The target was the telomere-capping CST complex subunit from Chloropicon roscoffensis: MSIKHGEPRSVREVVCARSEDEVAQVGTRACALGDSVRIVGRLKTVLSVESVVLEDEGSEVEVDVSLSNPCRFKQGRQYQFIGELEDRRNSLGGGGAADATPILVARIARDVTGLDMALYRAGLKAQERCLREIEERSSGGR

The starting nanobody, numbered sequentially along its chain, was: QVQLVESGGGLVQAEGSLRLSCLVSGDTISRYVAGWYRQAPGKQREFVARINPEGEIVYADSVRGRFTISKDNSKKTLYLQMGSLQPEDTAVYYCRLKGYRTYWGQGTQVTVSS

A model of the two together, with the target as the first chain:
Amino acid sequence: MSIKHGEPRSVREVVCARSEDEVAQVGTRACALGDSVRIVGRLKTVLSVESVVLEDEGSEVEVDVSLSNPCRFKQGRQYQFIGELEDRRNSLGGGGAADATPILVARIARDVTGLDMALYRAGLKAQERCLREIEERSSGGR
Amino acid sequence: QVQLVESGGGLVQAEGSLRLSCLVSGDTISRYVAGWYRQAPGKQREFVARINPEGEIVYADSVRGRFTISKDNSKKTLYLQMGSLQPEDTAVYYCRLKGYRTYWGQGTQVTVSS
């Protein structure tokens, strides 16, 4: 099985992911459930041995870390997670009254404490602008 | 078609023991994180124990020291040895395989009477 590298995304973009994409979302690109993504943020809370909360710029996403051995997660440190977005109900079991909120099922977890977040966010924005310009040239050749 | 079938549940007195089994068909278990979860009436499903492909094990605090997870890759079977059972352990117990996909068993009832 080849490793998926995950498209770089902000925590805010990931939190808004839905299979029935919301029309009111004003971001440049929407995440969908099933997407492979990578995100970076500060670990806000260790919820359990299976999940943590990652935060950046006021947005929060739950990360299922049950695939990531042997990581020990520490509140306040910065992490990169790479994995797939799932409907929380599917991840936790079919019979539960689980919230439909997206959860990231992390395949890779890396402590990146010390990363310059302002530079990282600027890089995300630069990448987004570059991709949008390519799409506009492809569709708008007139 | 991956199927997981739990067995070994039943009624047991407090301080008793049970051994649960989960037979997997349609795939191996060696590539998955395999685990046990339980759901008591009126509660959400909760983590009990898991074992990864490298053999590393994690337990919920409430069961550490009383329960032992193990697996036999050649028999495609996941086990949970439950000792020192208490009424609070009463639940439906589910096995789970998790990788790129998540597979759940149908569950087996464990009832611990005082």

All structures and binding effects here were predicted rather than measured, so experiments might tell a different story.

The first mutant, V33I in the binder's CDR1, ranked far worse than the starting design. Val33 had rested against target Leu67, and with isoleucine no reliable binding pose emerged. The difference was one methylene group, which suggested little spare room there.

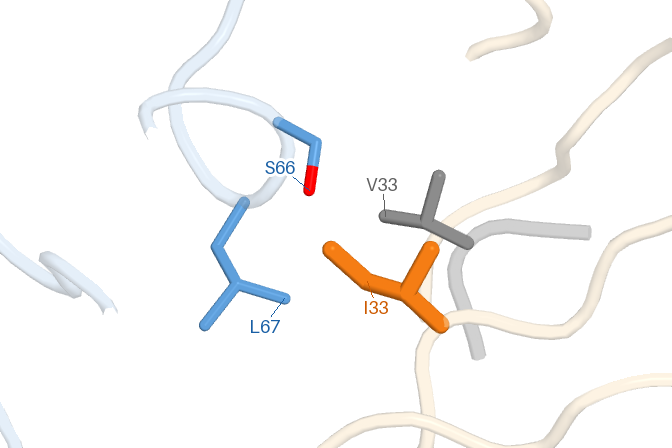
V33I beside target Ser66 and Leu67, with the old side chain gray, the new one orange and target residues blue. Only one of the repeated predictions is pictured each time, with dashes for its possible hydrogen bonds; some don't hold up in repeat predictions, and the text doesn't count them.

With N52K, in CDR2, computed binding went down sharply. Asn52 had only grazed target Asn69, yet the lysine mutant could not be placed with confidence. So light a contact did not explain the loss.

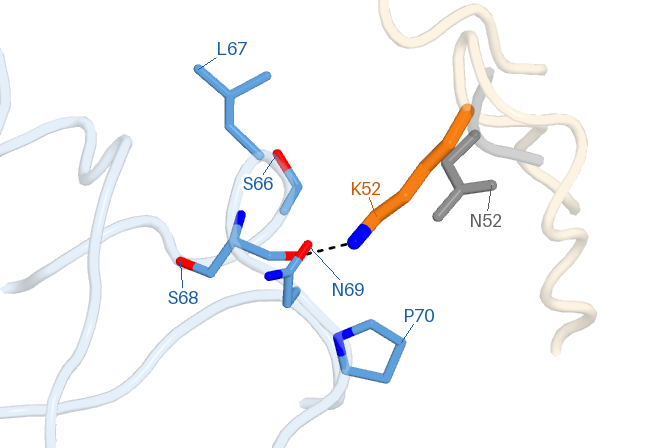
N52K alongside target residues Ser66 through Pro70.

N52L, at the same position, was computed to be strongly unfavorable, again leaving the complex uncertain. Since neither a long charged side chain nor a hydrophobic one served, asparagine's compact, polar amide may have mattered.

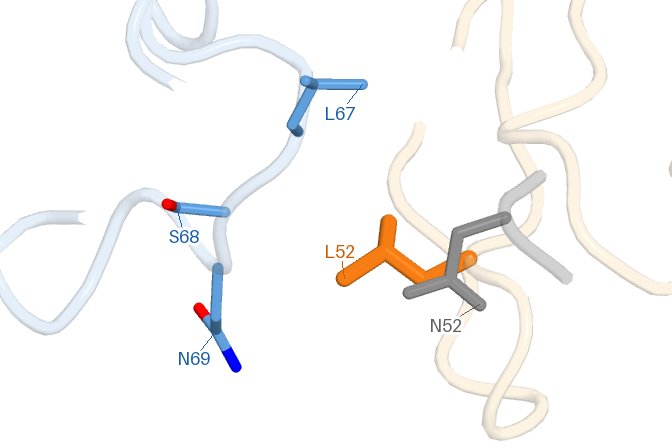
N52L with target Leu67, Ser68 and Asn69.

G99H, in CDR3, ranked better and became the baseline. Glycine had brushed target Leu67, while histidine lightly touched both Leu67 and Arg107. Elsewhere, binder Tyr100 gained packing against target Glu84, and binder Thr102 a hydrogen bond to target Glu86. Binder Arg50 traded packing on target Glu50 for a bond to the Ser66 backbone. Replacing a flexible glycine may have steadied the loop.

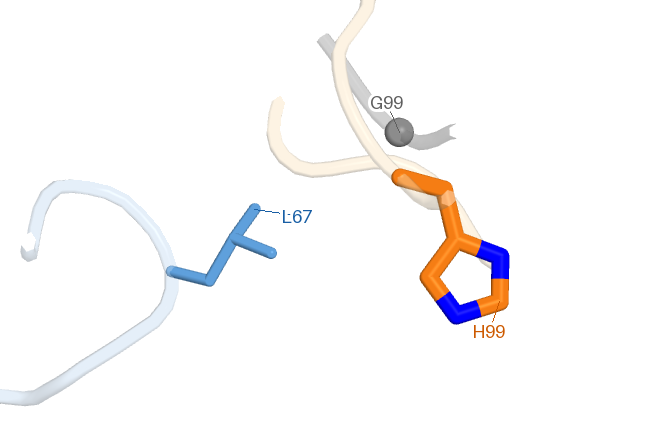
G99H next to target Leu67.

Pairing V33A in CDR1 with K98R in CDR3 sent computed binding down. Alanine still touched target Leu67. Arginine kept lysine's salt bridge to target Asp64 and bonds to Ser91, adding a bond to Ser66 but losing Leu67. Two other binder residues lost their hold on target Val49. Neither substitution could be blamed alone.

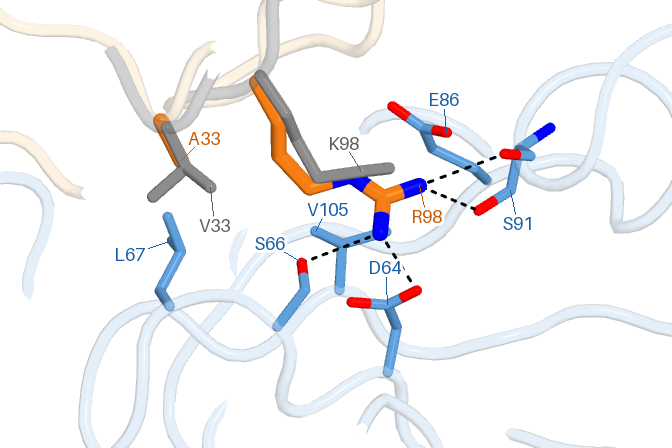
V33A and K98R among target Asp64, Ser66, Leu67, Ser91 and Val105.

V33S was computed to be favorable and joined G99H in the baseline. Serine preserved valine's contact with target Leu67 and added a hydrogen bond to the Ser66 backbone. In CDR2, binder Pro53 now met target Leu67 and binder Glu56 bonded to target Asn69, although binder Lys98 lost its Leu67 contact. A small hydroxyl group apparently suited this tight spot beside the target's backbone.

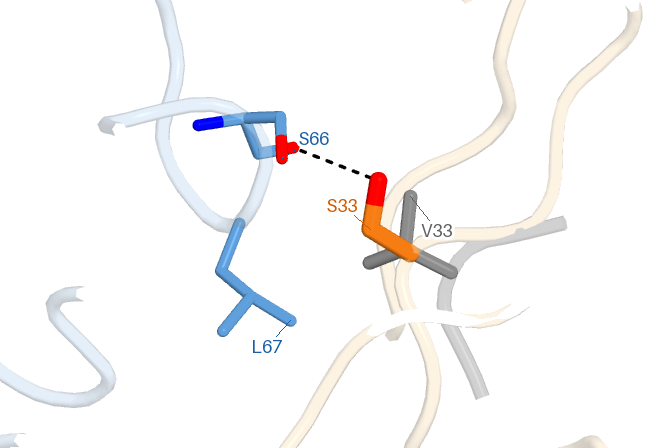
V33S with target Ser66 and Leu67.

E56Q, in CDR2, left computed binding essentially unchanged and was not kept. Glutamine still lay against target Asn69 but lacked glutamate's hydrogen bond. Binder Ser33 and Asn52 gained contacts while binder Arg50 lost some, perhaps an even trade.

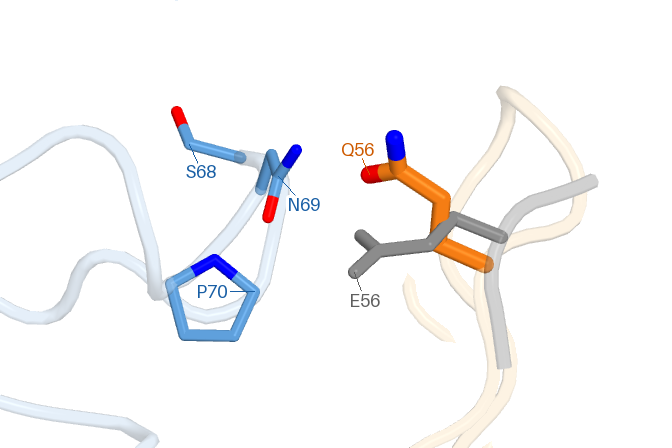
E56Q near target Ser68, Asn69 and Pro70.

The double mutant of R50I in CDR2 and R96A in CDR3 ranked far worse. Both arginines had formed salt bridges with target Glu50, plus hydrogen bonds nearby, and their nonpolar replacements gave no dependable pose. Stripping both positive partners from that carboxylate was a plausible cause.

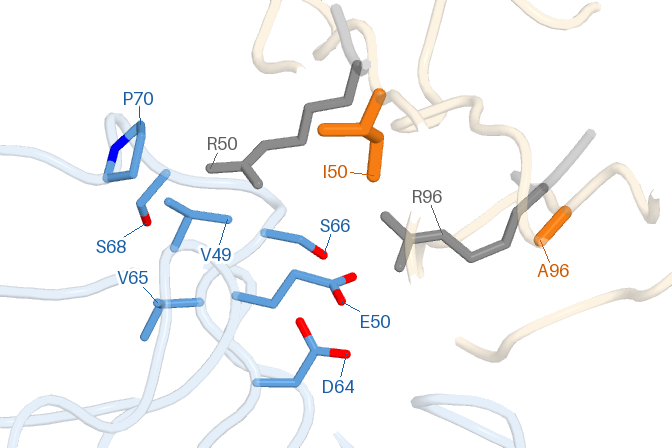
R50I and R96A around target Val49, Glu50, Asp64, Ser66 and Ser68.

Computed binding went down steeply with R101Y, in CDR3. Arg101 had made only glancing contact with target Glu86, but the tyrosine mutant had no convincing placement. The contacts offered no clear reason.

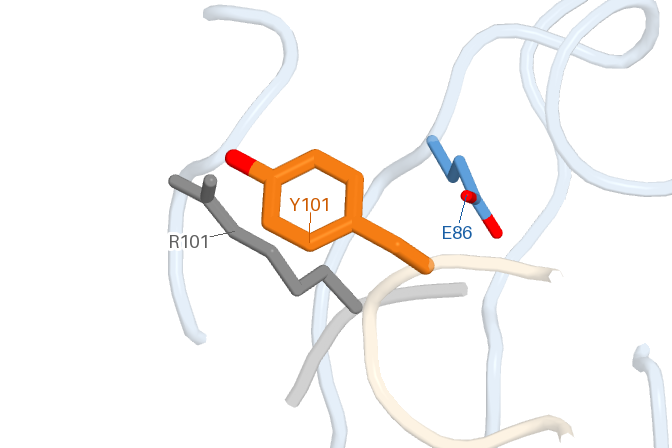
R101Y beside target Glu86.

Together, K98L and Y100R in CDR3 were computed to be highly unfavorable. Leucine retained contact with target Val105 but gave up lysine's salt bridge to Asp64 and bonds to Ser91. Binder Arg100 formed a salt bridge with target Glu84, but lost tyrosine's contacts with Met1 and Lys4 and brought positive charge close to target Arg107. Either substitution could have been costly, even though binder Arg96 picked up target Asp64 and Ser91.

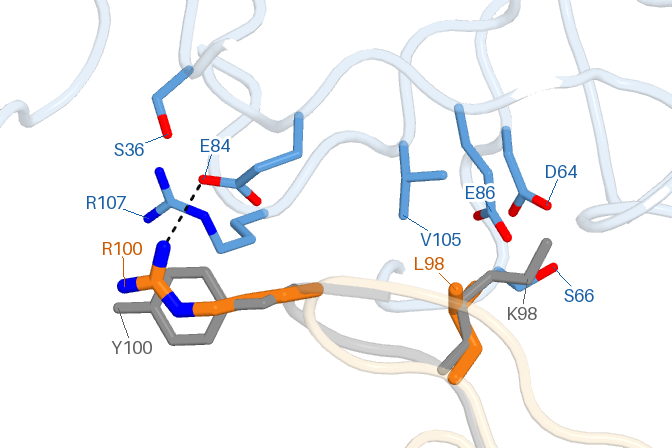
K98L and Y100R with target Asp64, Glu84, Val105 and Arg107.

The mutant combining R50H in CDR2 with R101Y in CDR3 ranked better, and both substitutions entered the baseline. His50 replaced arginine's salt bridge and backbone bonds with a hydrogen bond to target Glu50 and packing against Glu50 and Ser66. Tyr101 lay against target Asn90 and bonded to it. Binder Ser33 and Asn52 gained bonds to target Ser66 and the Ser68 backbone, respectively. R101Y alone had ranked far worse on the same baseline, so its effect depended on position 50; R50H was never tried alone.

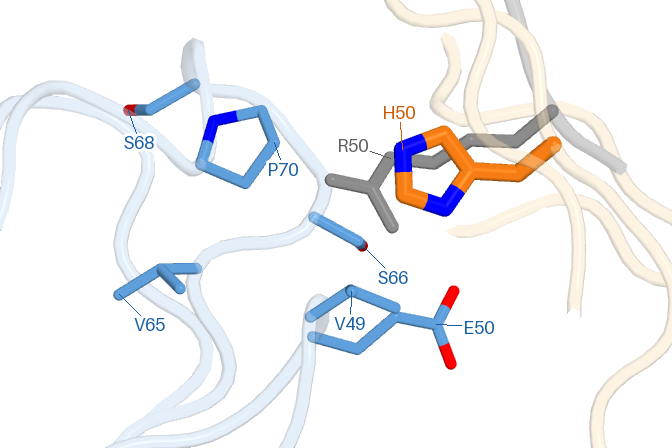
R50H among target Val49, Glu50, Ser66 and Ser68.

H99T, in CDR3, drove computed binding far down. By now His99 sat against target Leu67 and Arg107, whereas threonine only skimmed Leu67 and Val105. Binder Ser33, Asn52 and Tyr100 also lost contacts, suggesting that the ring filled space and supported the wider interface.

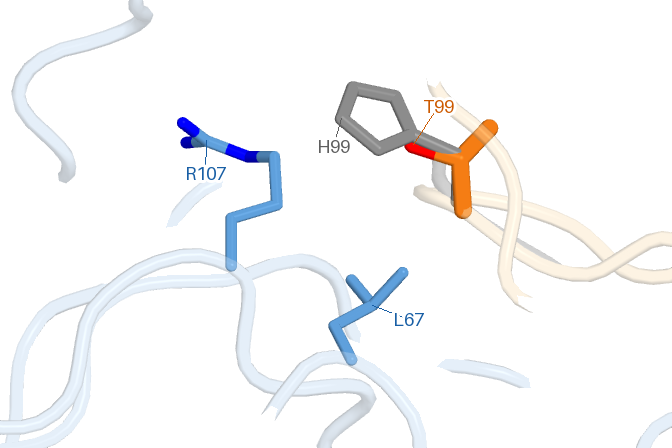
H99T with target Leu67 and Arg107.

R96S, also in CDR3, ranked worse. The salt bridge to target Glu50 disappeared, and serine found no lasting partner. Binder Lys98 also lost its bonds to target Ser91 and its packing on Asp64, so the long arginine may have helped position that lysine.

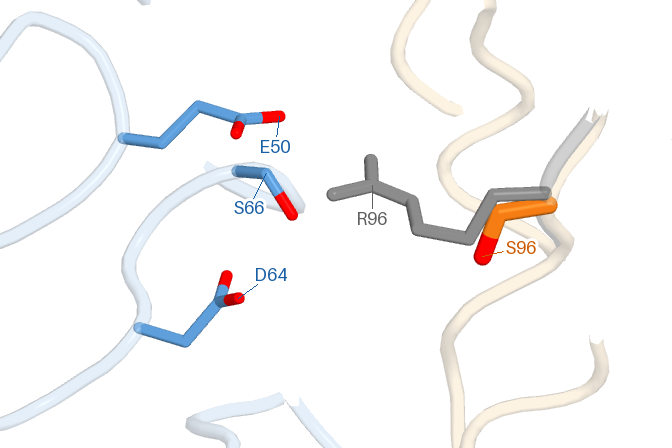
R96S near target Glu50, Asp64 and Ser66.

Y32L in CDR1 with T102D in CDR3 was computed to be very unfavorable. Tyr32 had scarcely reached target Leu67, while Thr102 had bonded to target Glu86 and Asn90 and rested on Ser91. No trustworthy pose remained. Repulsion between aspartate and Glu86 was possible, but the pair did not isolate it.

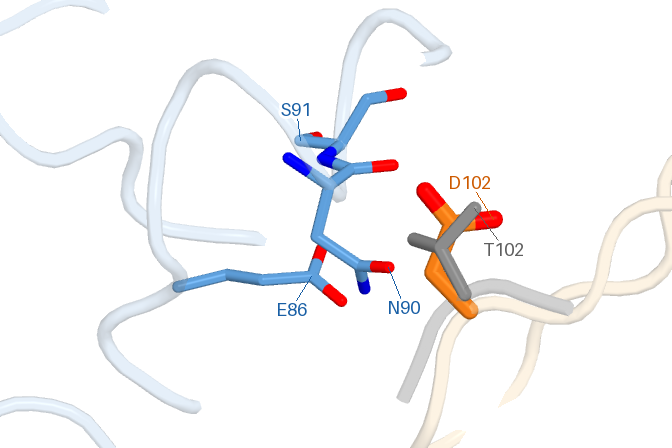
T102D, overlaid on the baseline pose, with target Glu86, Asn90 and Ser91.

With Y32F in CDR1 and N52D in CDR2, computed binding went down heavily. Asn52 had touched target Leu67 and bonded to the Ser68 backbone. The binder now sat differently, with Asp52 against target Ser2 and Ile3, and Phe32 just reaching target Glu135. This fitted a preference for asparagine at 52, though Y32F may have contributed.

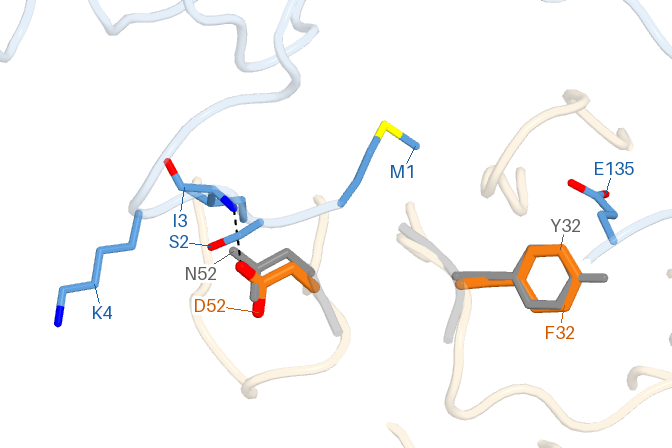
Y32F and N52D, with the baseline overlaid on the mutant's pose, near target Ser2, Ile3 and Glu135.

S33N, in CDR1, ranked far worse. Serine had bonded to both the backbone and side chain of target Ser66; asparagine held no steady contact, and the binder adopted another pose. As with isoleucine, size seemed the likely problem, even for a polar group.

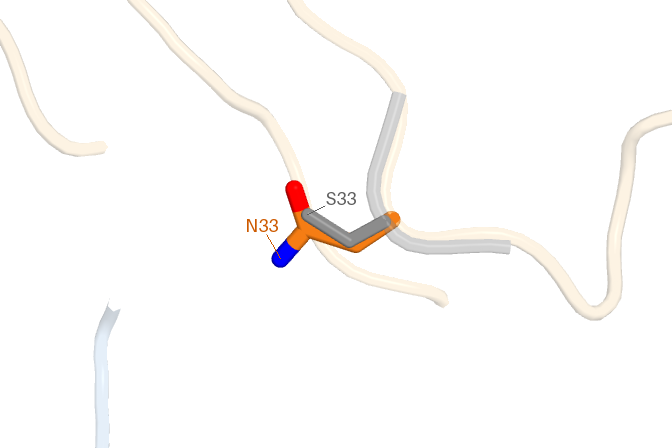
S33N, with the baseline overlaid on the mutant's pose.

The CDR3 substitution Y100W was computed to be unfavorable. Tyrosine had lain against target Lys4, Glu84 and Arg107. Tryptophan kept Lys4 and reached Met1 but left the other two, so its larger ring probably fitted this patch less well.

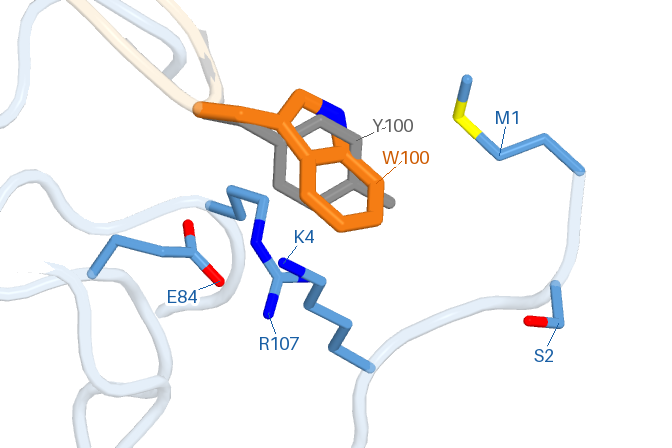
Y100W among target Met1, Lys4, Glu84 and Arg107.

T102A, in the same loop, ranked far worse and left no credible pose. Alanine could in principle keep threonine's backbone bonds to target Glu86 and Asn90, but not its side-chain bond to Glu86. That pointed to the hydroxyl, perhaps along with packing against target Ser91.

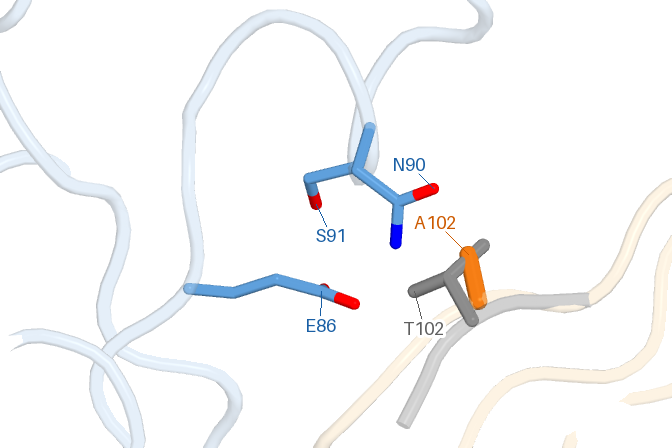
T102A, overlaid on the baseline pose, beside target Glu86, Asn90 and Ser91.

The best design overall carried V33S, R50H, G99H and R101Y, ranked far better than the start, and had a confidently predicted interface: QVQLVESGGGLVQAEGSLRLSCLVSGDTISRYSAGWYRQAPGKQREFVAHINPEGEIVYADSVRGRFTISKDNSKKTLYLQMGSLQPEDTAVYYCRLKHYYTYWGQGTQVTVSS

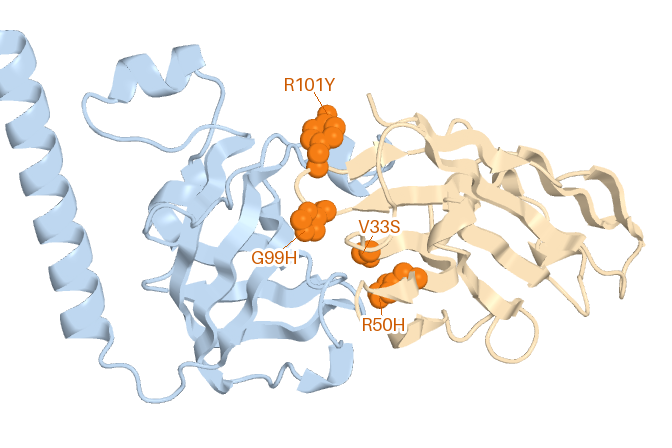
The final complex, with the target pale blue, the binder pale orange and the substituted side chains as orange spheres.

So what did this target want from a binder? Along target Ser66 to Ser68, the predictions favored a small hydroxyl at binder position 33, asparagine at 52 and a histidine ring at 99. For the target's acidic groups, they favored charged or hydrogen-bonding partners: binder Tyr37, His50 and Arg96 for Glu50, binder Lys98 for Asp64, and binder Thr102 for Glu86. Tyrosine was preferred at binder position 100, against target Glu84 and Arg107, and at 101 only in company with His50. Binder Phe47, Val58 and Trp104 supplied further packing but were never varied.

The predictions argued against extra bulk at binder position 33, replacing Asn52 or Thr102, shrinking His99 or Arg96, enlarging Tyr100, and putting nonpolar side chains opposite the target's carboxylates. They also urged care with residues that seemed hardly to meet the target, since substituting those could upset the whole modelled complex.